# Minibinder substitutions against a Sel1 repeat protein

The target is a Sel1 repeat protein, or possibly one domain of it.

Target sequence: MYLKASQKGSVFAIYNLGNLYYYQKKFDKAEQMFLEASQKGEIEAMYNLGTLYYEQNKFGKAKEMFLKAIQKGHVKAMYNLGILYYNQNDRINAKKYVKQASDLGYEEAQEVYKKMLQAGY

Starting minibinder sequence: QNSSESSSEREAELREQIEEFREIIEDLEASIERNKDNPGDLIRVSEEKNLVKTFKRVIRQLERELKAL

Co-folded model of the target and the binder:
């Protein structure tokens, strides 16, 4: 039913199916769908590949995908890259990317940046 | 088969799918609330918020199909 829509080549259907597989923890299938959507120009799929790789502790690949999405102007990828650095105790890069996302108006980044400043980052 | 039966079967299918996505959204919203203040979970929370937004759009599409029957 919903899978049949993806067979018709709709980028939205492919991307949405990838998100459903991701929710279901079917990461191999989610990766396949996000790679296909990304090849069709879907910038959100680049971002989602980054989060998928992060969930699998593939931090190098996650950073690579977030950076590619950032090159395309994706603000949430900027925030997530900052949080990835934060969790790795790289305070300089964490502050840098969270601040950049905050300056571009991403509310979650604004809240985190405020907390980073309060903690002495 | 008459169009009324086919439309009734499609209607039941759409309503089931809508309910399934509503349950997924409810589960995601509970997870977001549990984890929103934990620095180690912020990327997951960010993605779960994205999933909620995505699945709400899917529900709107399904509701439009239901209305068109």
């Amino acid at each position: 039913m919903y899978l049949k829509a993806s067979q018709k080549g709709s980028v939205f259907a492919i991307y949405n199916l990838g998100n459903l597989y991701y929710y279901q923890k079917k990461f191999d299938k989610a990766e396949q769908m996000f790679l296909e959507a990304s090849q069709k120009g879907e910038i959100e799929a680049m971002y989602n590949l980054g989060t998928l790789y992060y969930e699998q502790n593939k931090f190098g690949k996650a950073k690579e995908m977030f950076l590619k999405a950032i090159q395309k102007g994706h603000v949430k990828a900027m925030y997530n890259l900052g949080i990835l650095y934060y969790n790795q105790n790289d305070r300089i890069n964490a502050k840098k990317y969270v601040k950049q996302a905050s300056d571009l108006g991403y509310e979650e980044a604004q809240e985190v940046y405020k907390k980073m400043l309060q903690a002495g980052y | 088969q008459n169009s009324s039966e086919s439309s009734s079967e499609r209607e039941a299918e759409l309503r089931e799918q809508i309910e399934e996505f509503r349950e997924i959204i409810e589960d995601l919203e509970a997870s977001i609330e549990r984890n929103k203040d934990n620095p180690g979970d912020l990327i997951r929370v960010s993605e779960e918020k994205n999933l909620v937004k995505t699945f709400k759009r899917v529900i709107r599409q399904l509701e439009r199909e239901l209305k068109a029957l």

All structures and outcomes here come from computational prediction, and none has been measured.

## 1. Asn50His

Asn50His, in the binder's second helix, weakens the modelled interaction. Asparagine donates or accepts a hydrogen bond at target Tyr15, and histidine keeps such a bond while also resting against the tyrosine. However, binder Glu47 loses contact with target Thr51, so the larger ring may disturb the fit nearby. The starting design remains the template, the best design so far.

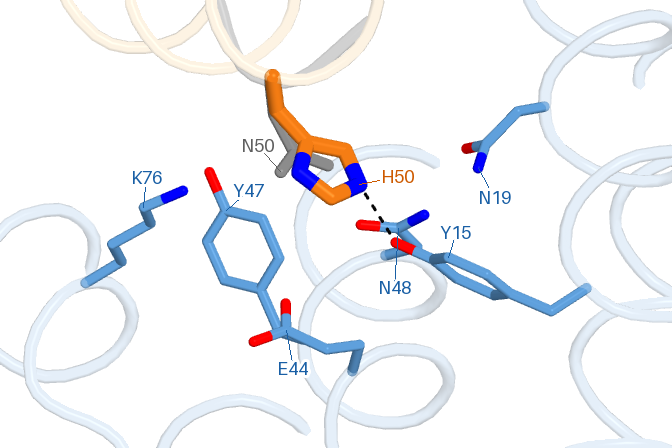
Asn50His near target Tyr15, Asn19 and Lys76, with the old side chain in gray, the new one in orange and target residues in blue. These views use one predicted model apiece and draw its polar contacts as dashes; a bond that most other predictions lack is treated as absent in the text.

## 2. Arg44Tyr

With Arg44Tyr, early in the second helix, the modelled interaction gets stronger. Arginine only grazes target Glu55, whereas tyrosine lies against both Glu55 and Tyr54. Binder Asp41 also gains a hydrogen bond and packing with target Tyr54.

The aromatic ring probably covers this patch better than a flexible charged chain does. The gain comes despite lost hydrogen bonds from binder Ser46 to target Tyr47 and binder Asn50 to target Tyr15, and lost packing of binder Pro39 on target Tyr86. This variant becomes the template.

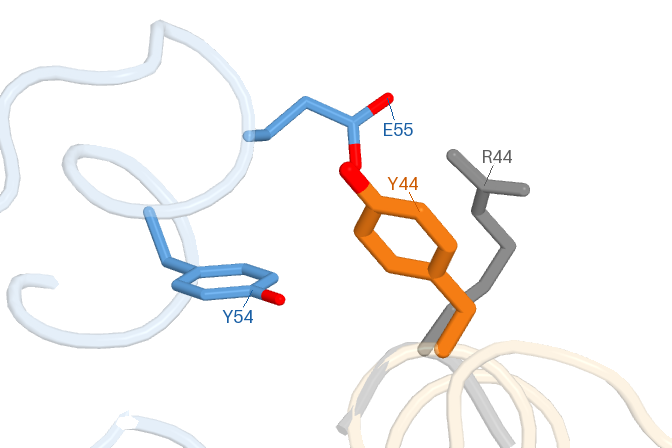
Arg44Tyr beside target Tyr54 and Glu55.

## 3. Gln61Arg

Gln61Arg, late in the second helix, leaves the modelled interaction about the same. Both side chains lean on target Phe12, which their methylene groups can plausibly do equally well. A new hydrogen bond between binder Ser46 and target Tyr106 brings no clear benefit, and the template keeps Gln61.

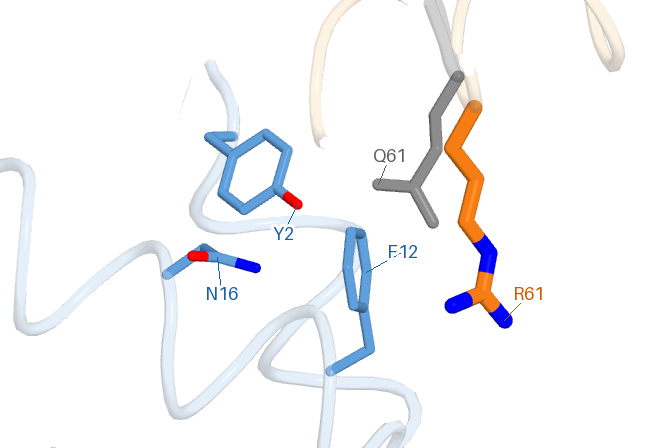
Gln61Arg with target Tyr2, Phe12 and Asn16.

## 4. Ile24Trp

Ile24Trp, in the first helix, makes the modelled interaction much weaker. Isoleucine packs against target Tyr23, and tryptophan reaches target Leu20 as well. Binder Glu47 and Thr54 pick up contacts with target Tyr47 and Asn16, respectively.

Yet binder Asp27 loses its hydrogen bond to target Tyr23, and binder Phe55 comes away from target Asn19. The bulky indole likely disrupts a close arrangement around Tyr23 that the added contacts cannot replace. Ile24 stays.

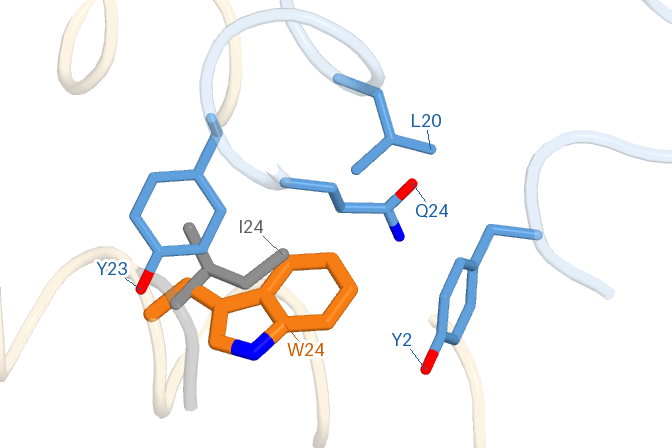
Ile24Trp near target Leu20, Tyr23 and Gln24.

## 5. Glu13Trp

The first-helix substitution Glu13Trp has no appreciable effect on the modelled interaction. Tryptophan touches target Met1, just as glutamate does. That residue sits in a loop at the very start of the target chain and may be too mobile to reward a larger hydrophobic partner. The template is unchanged.

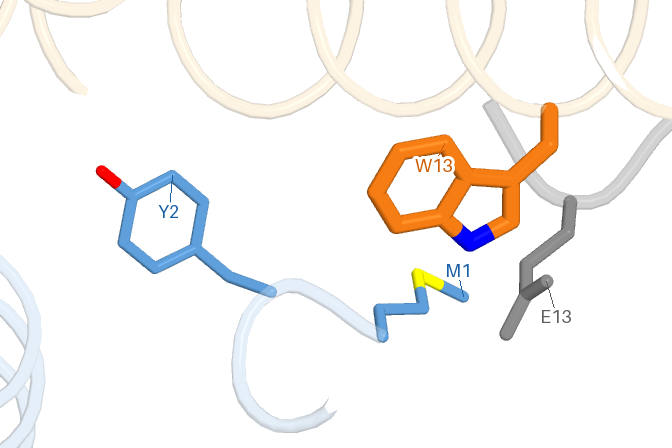
Glu13Trp beside target Met1 and Tyr2.

## 6. Asp41Tyr

Placing Asp41Tyr in the loop between the binder's helices gives a weaker modelled interaction. In the template, aspartate hydrogen-bonds to target Tyr54 and Asn87 and also packs against Tyr54. Tyrosine finds no lasting contact, suggesting that its hydroxyl cannot stand in for the short carboxylate.

Farther away, binder Phe21 parts from target Leu20, and binder Phe55 from target Tyr23. Asp41 is retained.

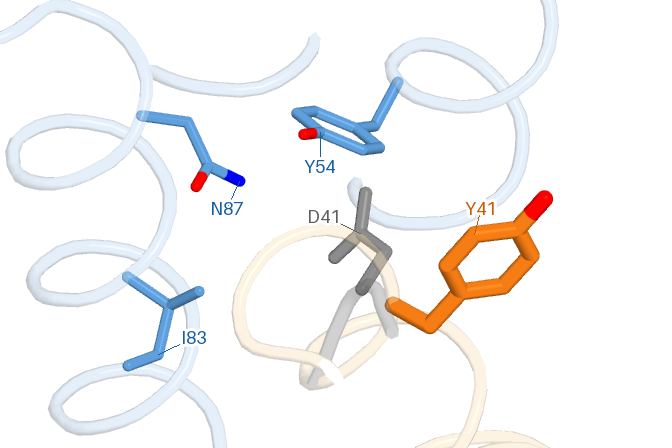
Asp41Tyr with target Tyr54, Ile83 and Asn87.

## 7. Asp41Phe

The modelled interaction also weakens with Asp41Phe at the same loop position. Phenylalanine cannot form aspartate's side-chain hydrogen bonds to target Tyr54 and Asn87, and it settles against nothing else on the target. Binder Tyr44 loses its contact with target Glu55 too. This site seems to need a well-placed polar group more than an aromatic surface, and the template keeps its aspartate.

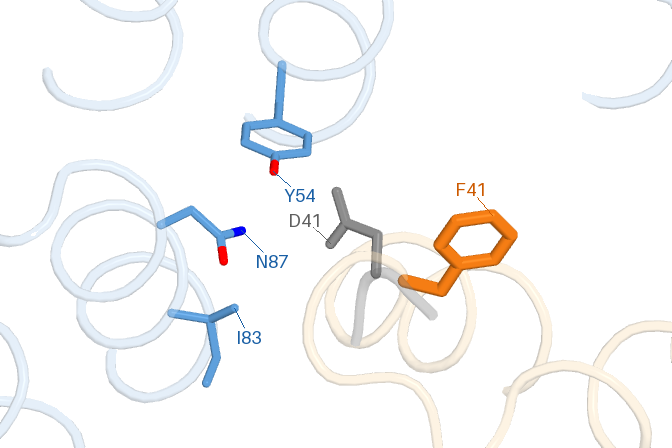
Asp41Phe near target Tyr54, Ile83 and Asn87.

## 8. Phe55Met

Phe55Met, midway along the second helix, weakens the modelled interaction. Phenylalanine spans target Asn19, Leu20 and Tyr23, while methionine reaches only Leu20. Binder Phe21 also slips off that leucine, although binder Val58 gains contact with target Phe12.

Hydrophobic character alone appears insufficient here: a narrow, flexible chain covers less of the patch than a flat ring. The substitution is dropped.

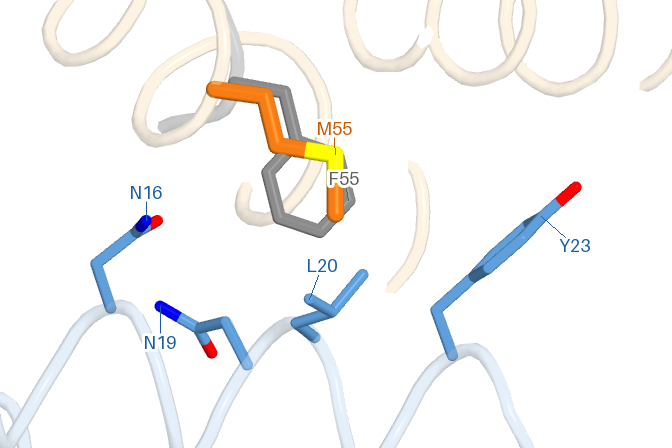
Phe55Met facing target Asn19, Leu20 and Tyr23.

## 9. Phe55Arg

With Phe55Arg the modelled interaction becomes far weaker. The prediction no longer places the binder reliably, so no new contacts can be described. Removing the ring from target Asn19, Leu20 and Tyr23 and introducing a charge into this largely nonpolar site is a plausible cause, consistent with the smaller loss for uncharged methionine. Phe55 remains in the template.

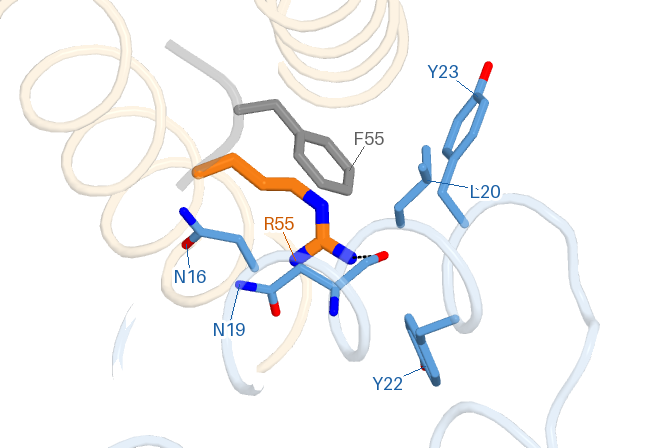
Phe55Arg near target Asn19, Leu20, Tyr22 and Tyr23.

## 10. Leu51Arg

One turn earlier in the second helix, Leu51Arg yields a weaker modelled interaction. Leucine nestles against target Asn19, Tyr22 and Tyr23, and arginine holds only the Tyr23 contact. Binder Phe21 again loses target Leu20. A compact, branched hydrophobic group probably fills this space better than a long chain whose charged tip needs water or a polar partner. Leu51 is kept.

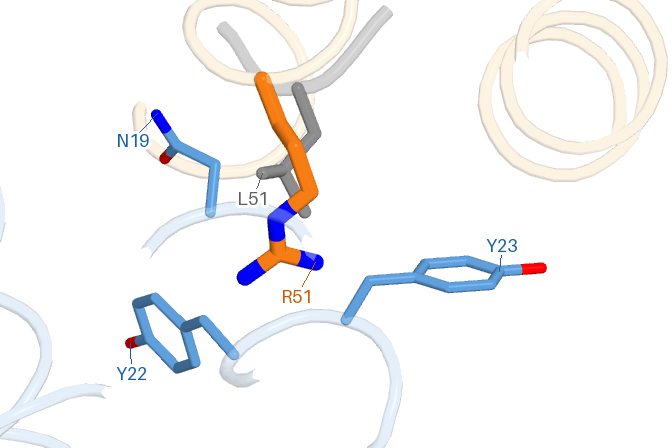
Leu51Arg among target Asn19, Tyr22 and Tyr23.

## 11. Glu13Ile

Glu13Ile, in the first helix, leaves the modelled interaction essentially unchanged. Isoleucine gives up glutamate's contact with target Met1 and makes no persistent replacement. That contact therefore seems to contribute little, and the template stays as it is.

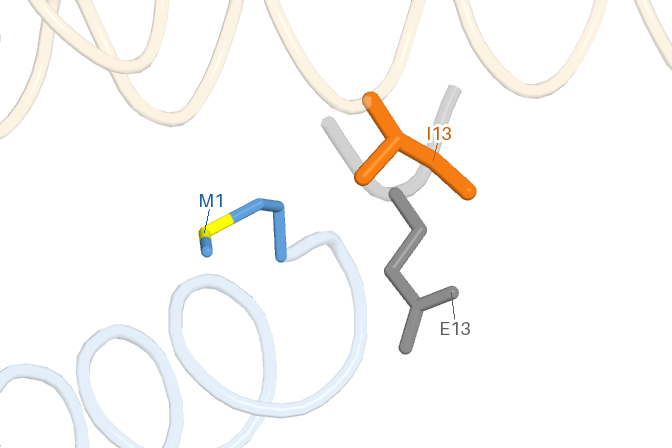
Glu13Ile near target Met1.

## 12. Glu13Phe

The modelled interaction is about as strong with Glu13Phe as without it. Phenylalanine, like isoleucine, fails to hold the contact with target Met1. Aliphatic and aromatic replacements give similar results whether or not they touch the target, suggesting that this position offers no useful hydrophobic pocket. Glu13 stays.

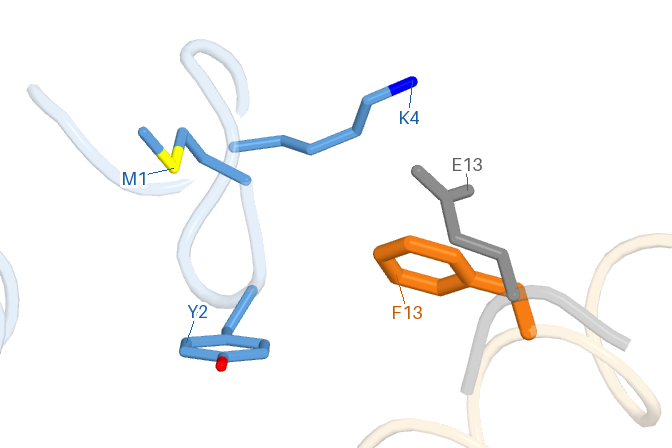
Glu13Phe with target Met1, Tyr2 and Lys4.

## 13. Asp41Gly

Asp41Gly, in the connecting loop, sharply weakens the modelled interaction. With the side chain gone, so are the hydrogen bonds to target Tyr54 and Asn87 and the packing on Tyr54. Binder Phe55 also loses target Tyr23, while binder Asn50 regains its hydrogen bond to target Tyr15.

Because glycine adds no bulk, crowding cannot explain all the losses at this position; the missing carboxylate is common to them. Extra loop flexibility may be why glycine fares worse than the aromatics. The template retains Asp41.

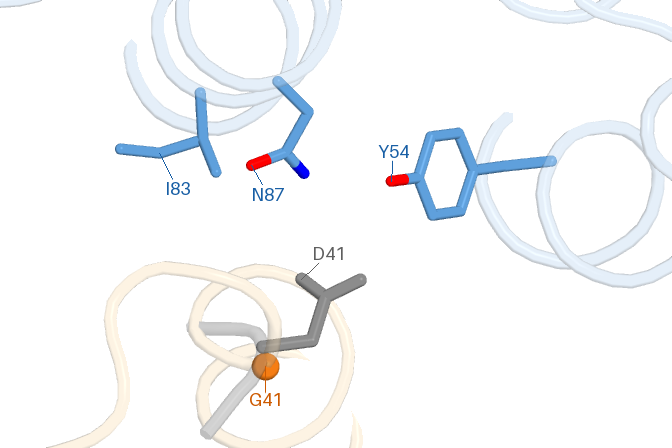
Asp41Gly beside target Tyr54, Ile83 and Asn87.

## 14. Gln61Asp

Gln61Asp, late in the second helix, makes little difference to the modelled interaction. The shorter aspartate no longer stays in touch with target Phe12 as glutamine does. Since neutral, positive and negative side chains all perform similarly, this position probably matters little to the interface. The substitution is not carried forward.

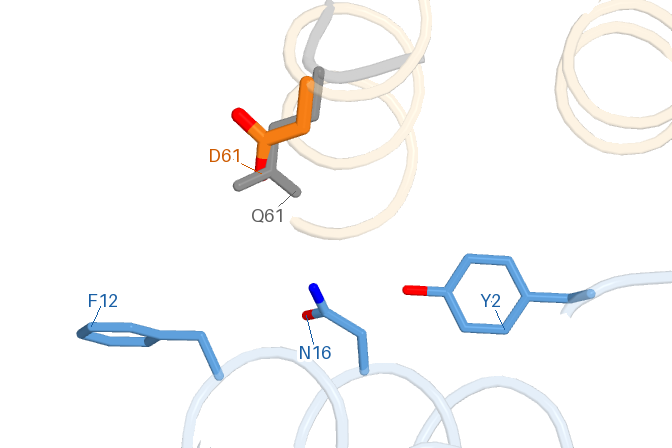
Gln61Asp near target Tyr2, Phe12 and Asn16.

## 15. Leu28Asn

The first-helix substitution Leu28Asn leaves the modelled interaction much weaker. Leucine packs against target Tyr23, but the polar asparagine only brushes it, and binder Asp27 loses its hydrogen bond to the same tyrosine.

That bond also disappears with Ile24Trp, which suggests that the nonpolar residues around target Tyr23 help align it with binder Asp27. Asparagine's lower helix propensity could add to the cost. Leu28 remains.

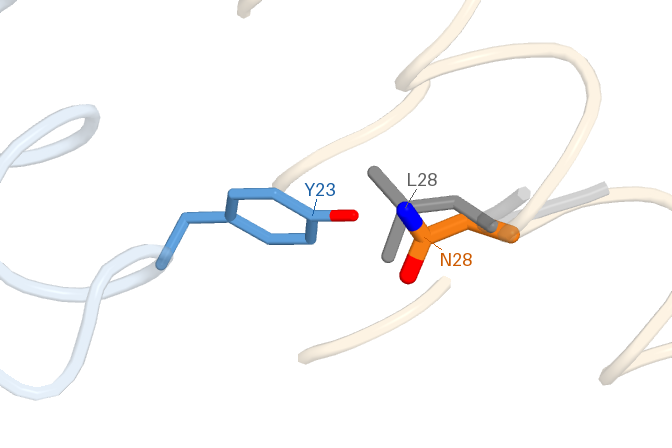
Leu28Asn beside target Tyr23.

## 16. Thr54Ser

Thr54Ser, in the second helix, strengthens the modelled interaction. Threonine packs against target Asn19, whereas serine, lacking the methyl group, only skims target Tyr15, Asn16 and Asn19.

The added contacts lie elsewhere. Binder Glu13 forms a salt bridge with target Lys4, binder Ser46 recovers its hydrogen bond to target Tyr47, and binder Val58 meets target Phe12. Serine's own contacts do not explain the gain, but a smaller side chain may let the helix seat better against this polar stretch. This variant becomes the template.

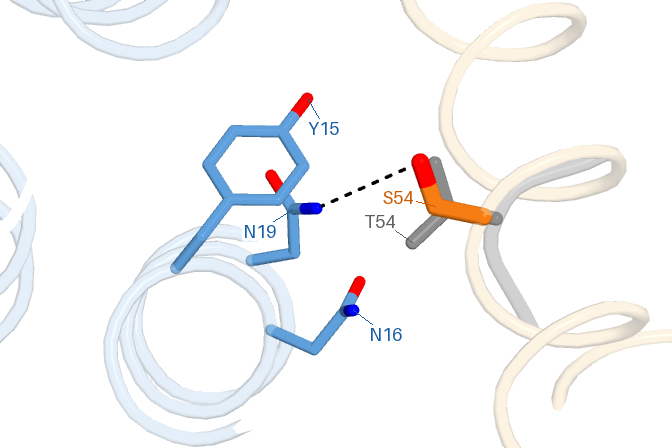
Thr54Ser facing target Tyr15, Asn16 and Asn19.

## 17. Glu20Asp

With Glu20Asp, in the first helix, the modelled interaction holds roughly level. Glutamate makes only a glancing contact with target Met1, and the shorter aspartate has no consistent partner. The salt bridge from binder Glu13 to target Lys4 disappears, as does a hydrogen bond from binder Asn50 to target Lys76, so neither seems essential. The template keeps Glu20.

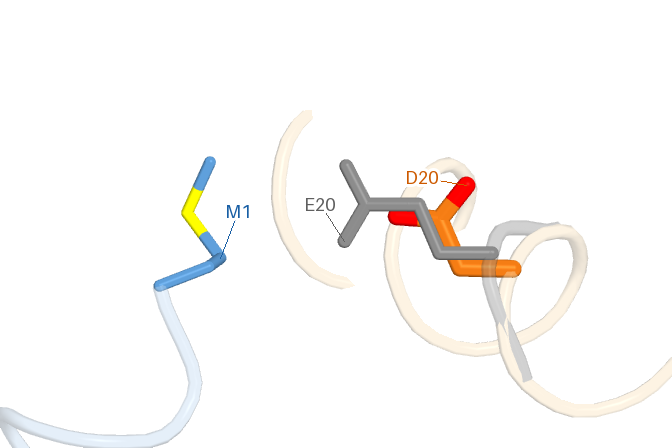
Glu20Asp near target Met1.

## The resulting design and what the predictions favor

The best design carries Arg44Tyr and Thr54Ser. Its modelled interaction is stronger than that of the starting design, and its interface is predicted with confidence.

Final sequence: QNSSESSSEREAELREQIEEFREIIEDLEASIERNKDNPGDLIYVSEEKNLVKSFKRVIRQLERELKAL

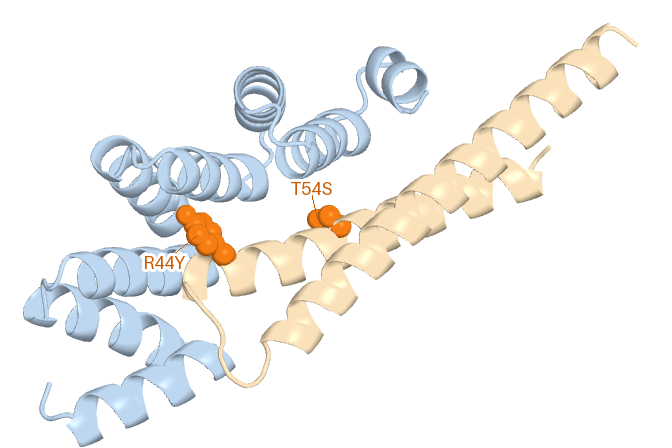
The whole final complex, with the target in pale blue, the binder in pale orange and the side chains that differ from the start as orange spheres.

The predictions favor closely fitted hydrophobic side chains over target Asn19, Leu20, Tyr22 and Tyr23. On the binder, that means an aromatic ring at Phe55 and branched aliphatic groups at Ile24, Leu28 and Leu51, with Asp27 hydrogen-bonding to target Tyr23. Avoid arginine at binder positions 51 and 55, methionine at 55, tryptophan's bulk at 24 and a polar amide at 28.

Around target Tyr54, they favor an aromatic residue at binder position 44 and a short carboxylate at 41 that also reaches target Asn87. Aromatics and glycine at 41 both weaken predicted binding. Binder Leu42 and Ile43 pack against target Ile83 nearby, though their requirements are untested.

Near target Tyr15 and Asn19, small polar residues do better, with serine preferred to threonine at binder position 54 and asparagine to histidine at 50. Binder positions 13, 20 and 61 tolerate the substitutions tried without gaining from them. Overall, the predictions favor preserving the fit around target Tyr23 and Tyr54 over adding bulk to reach more of the surface.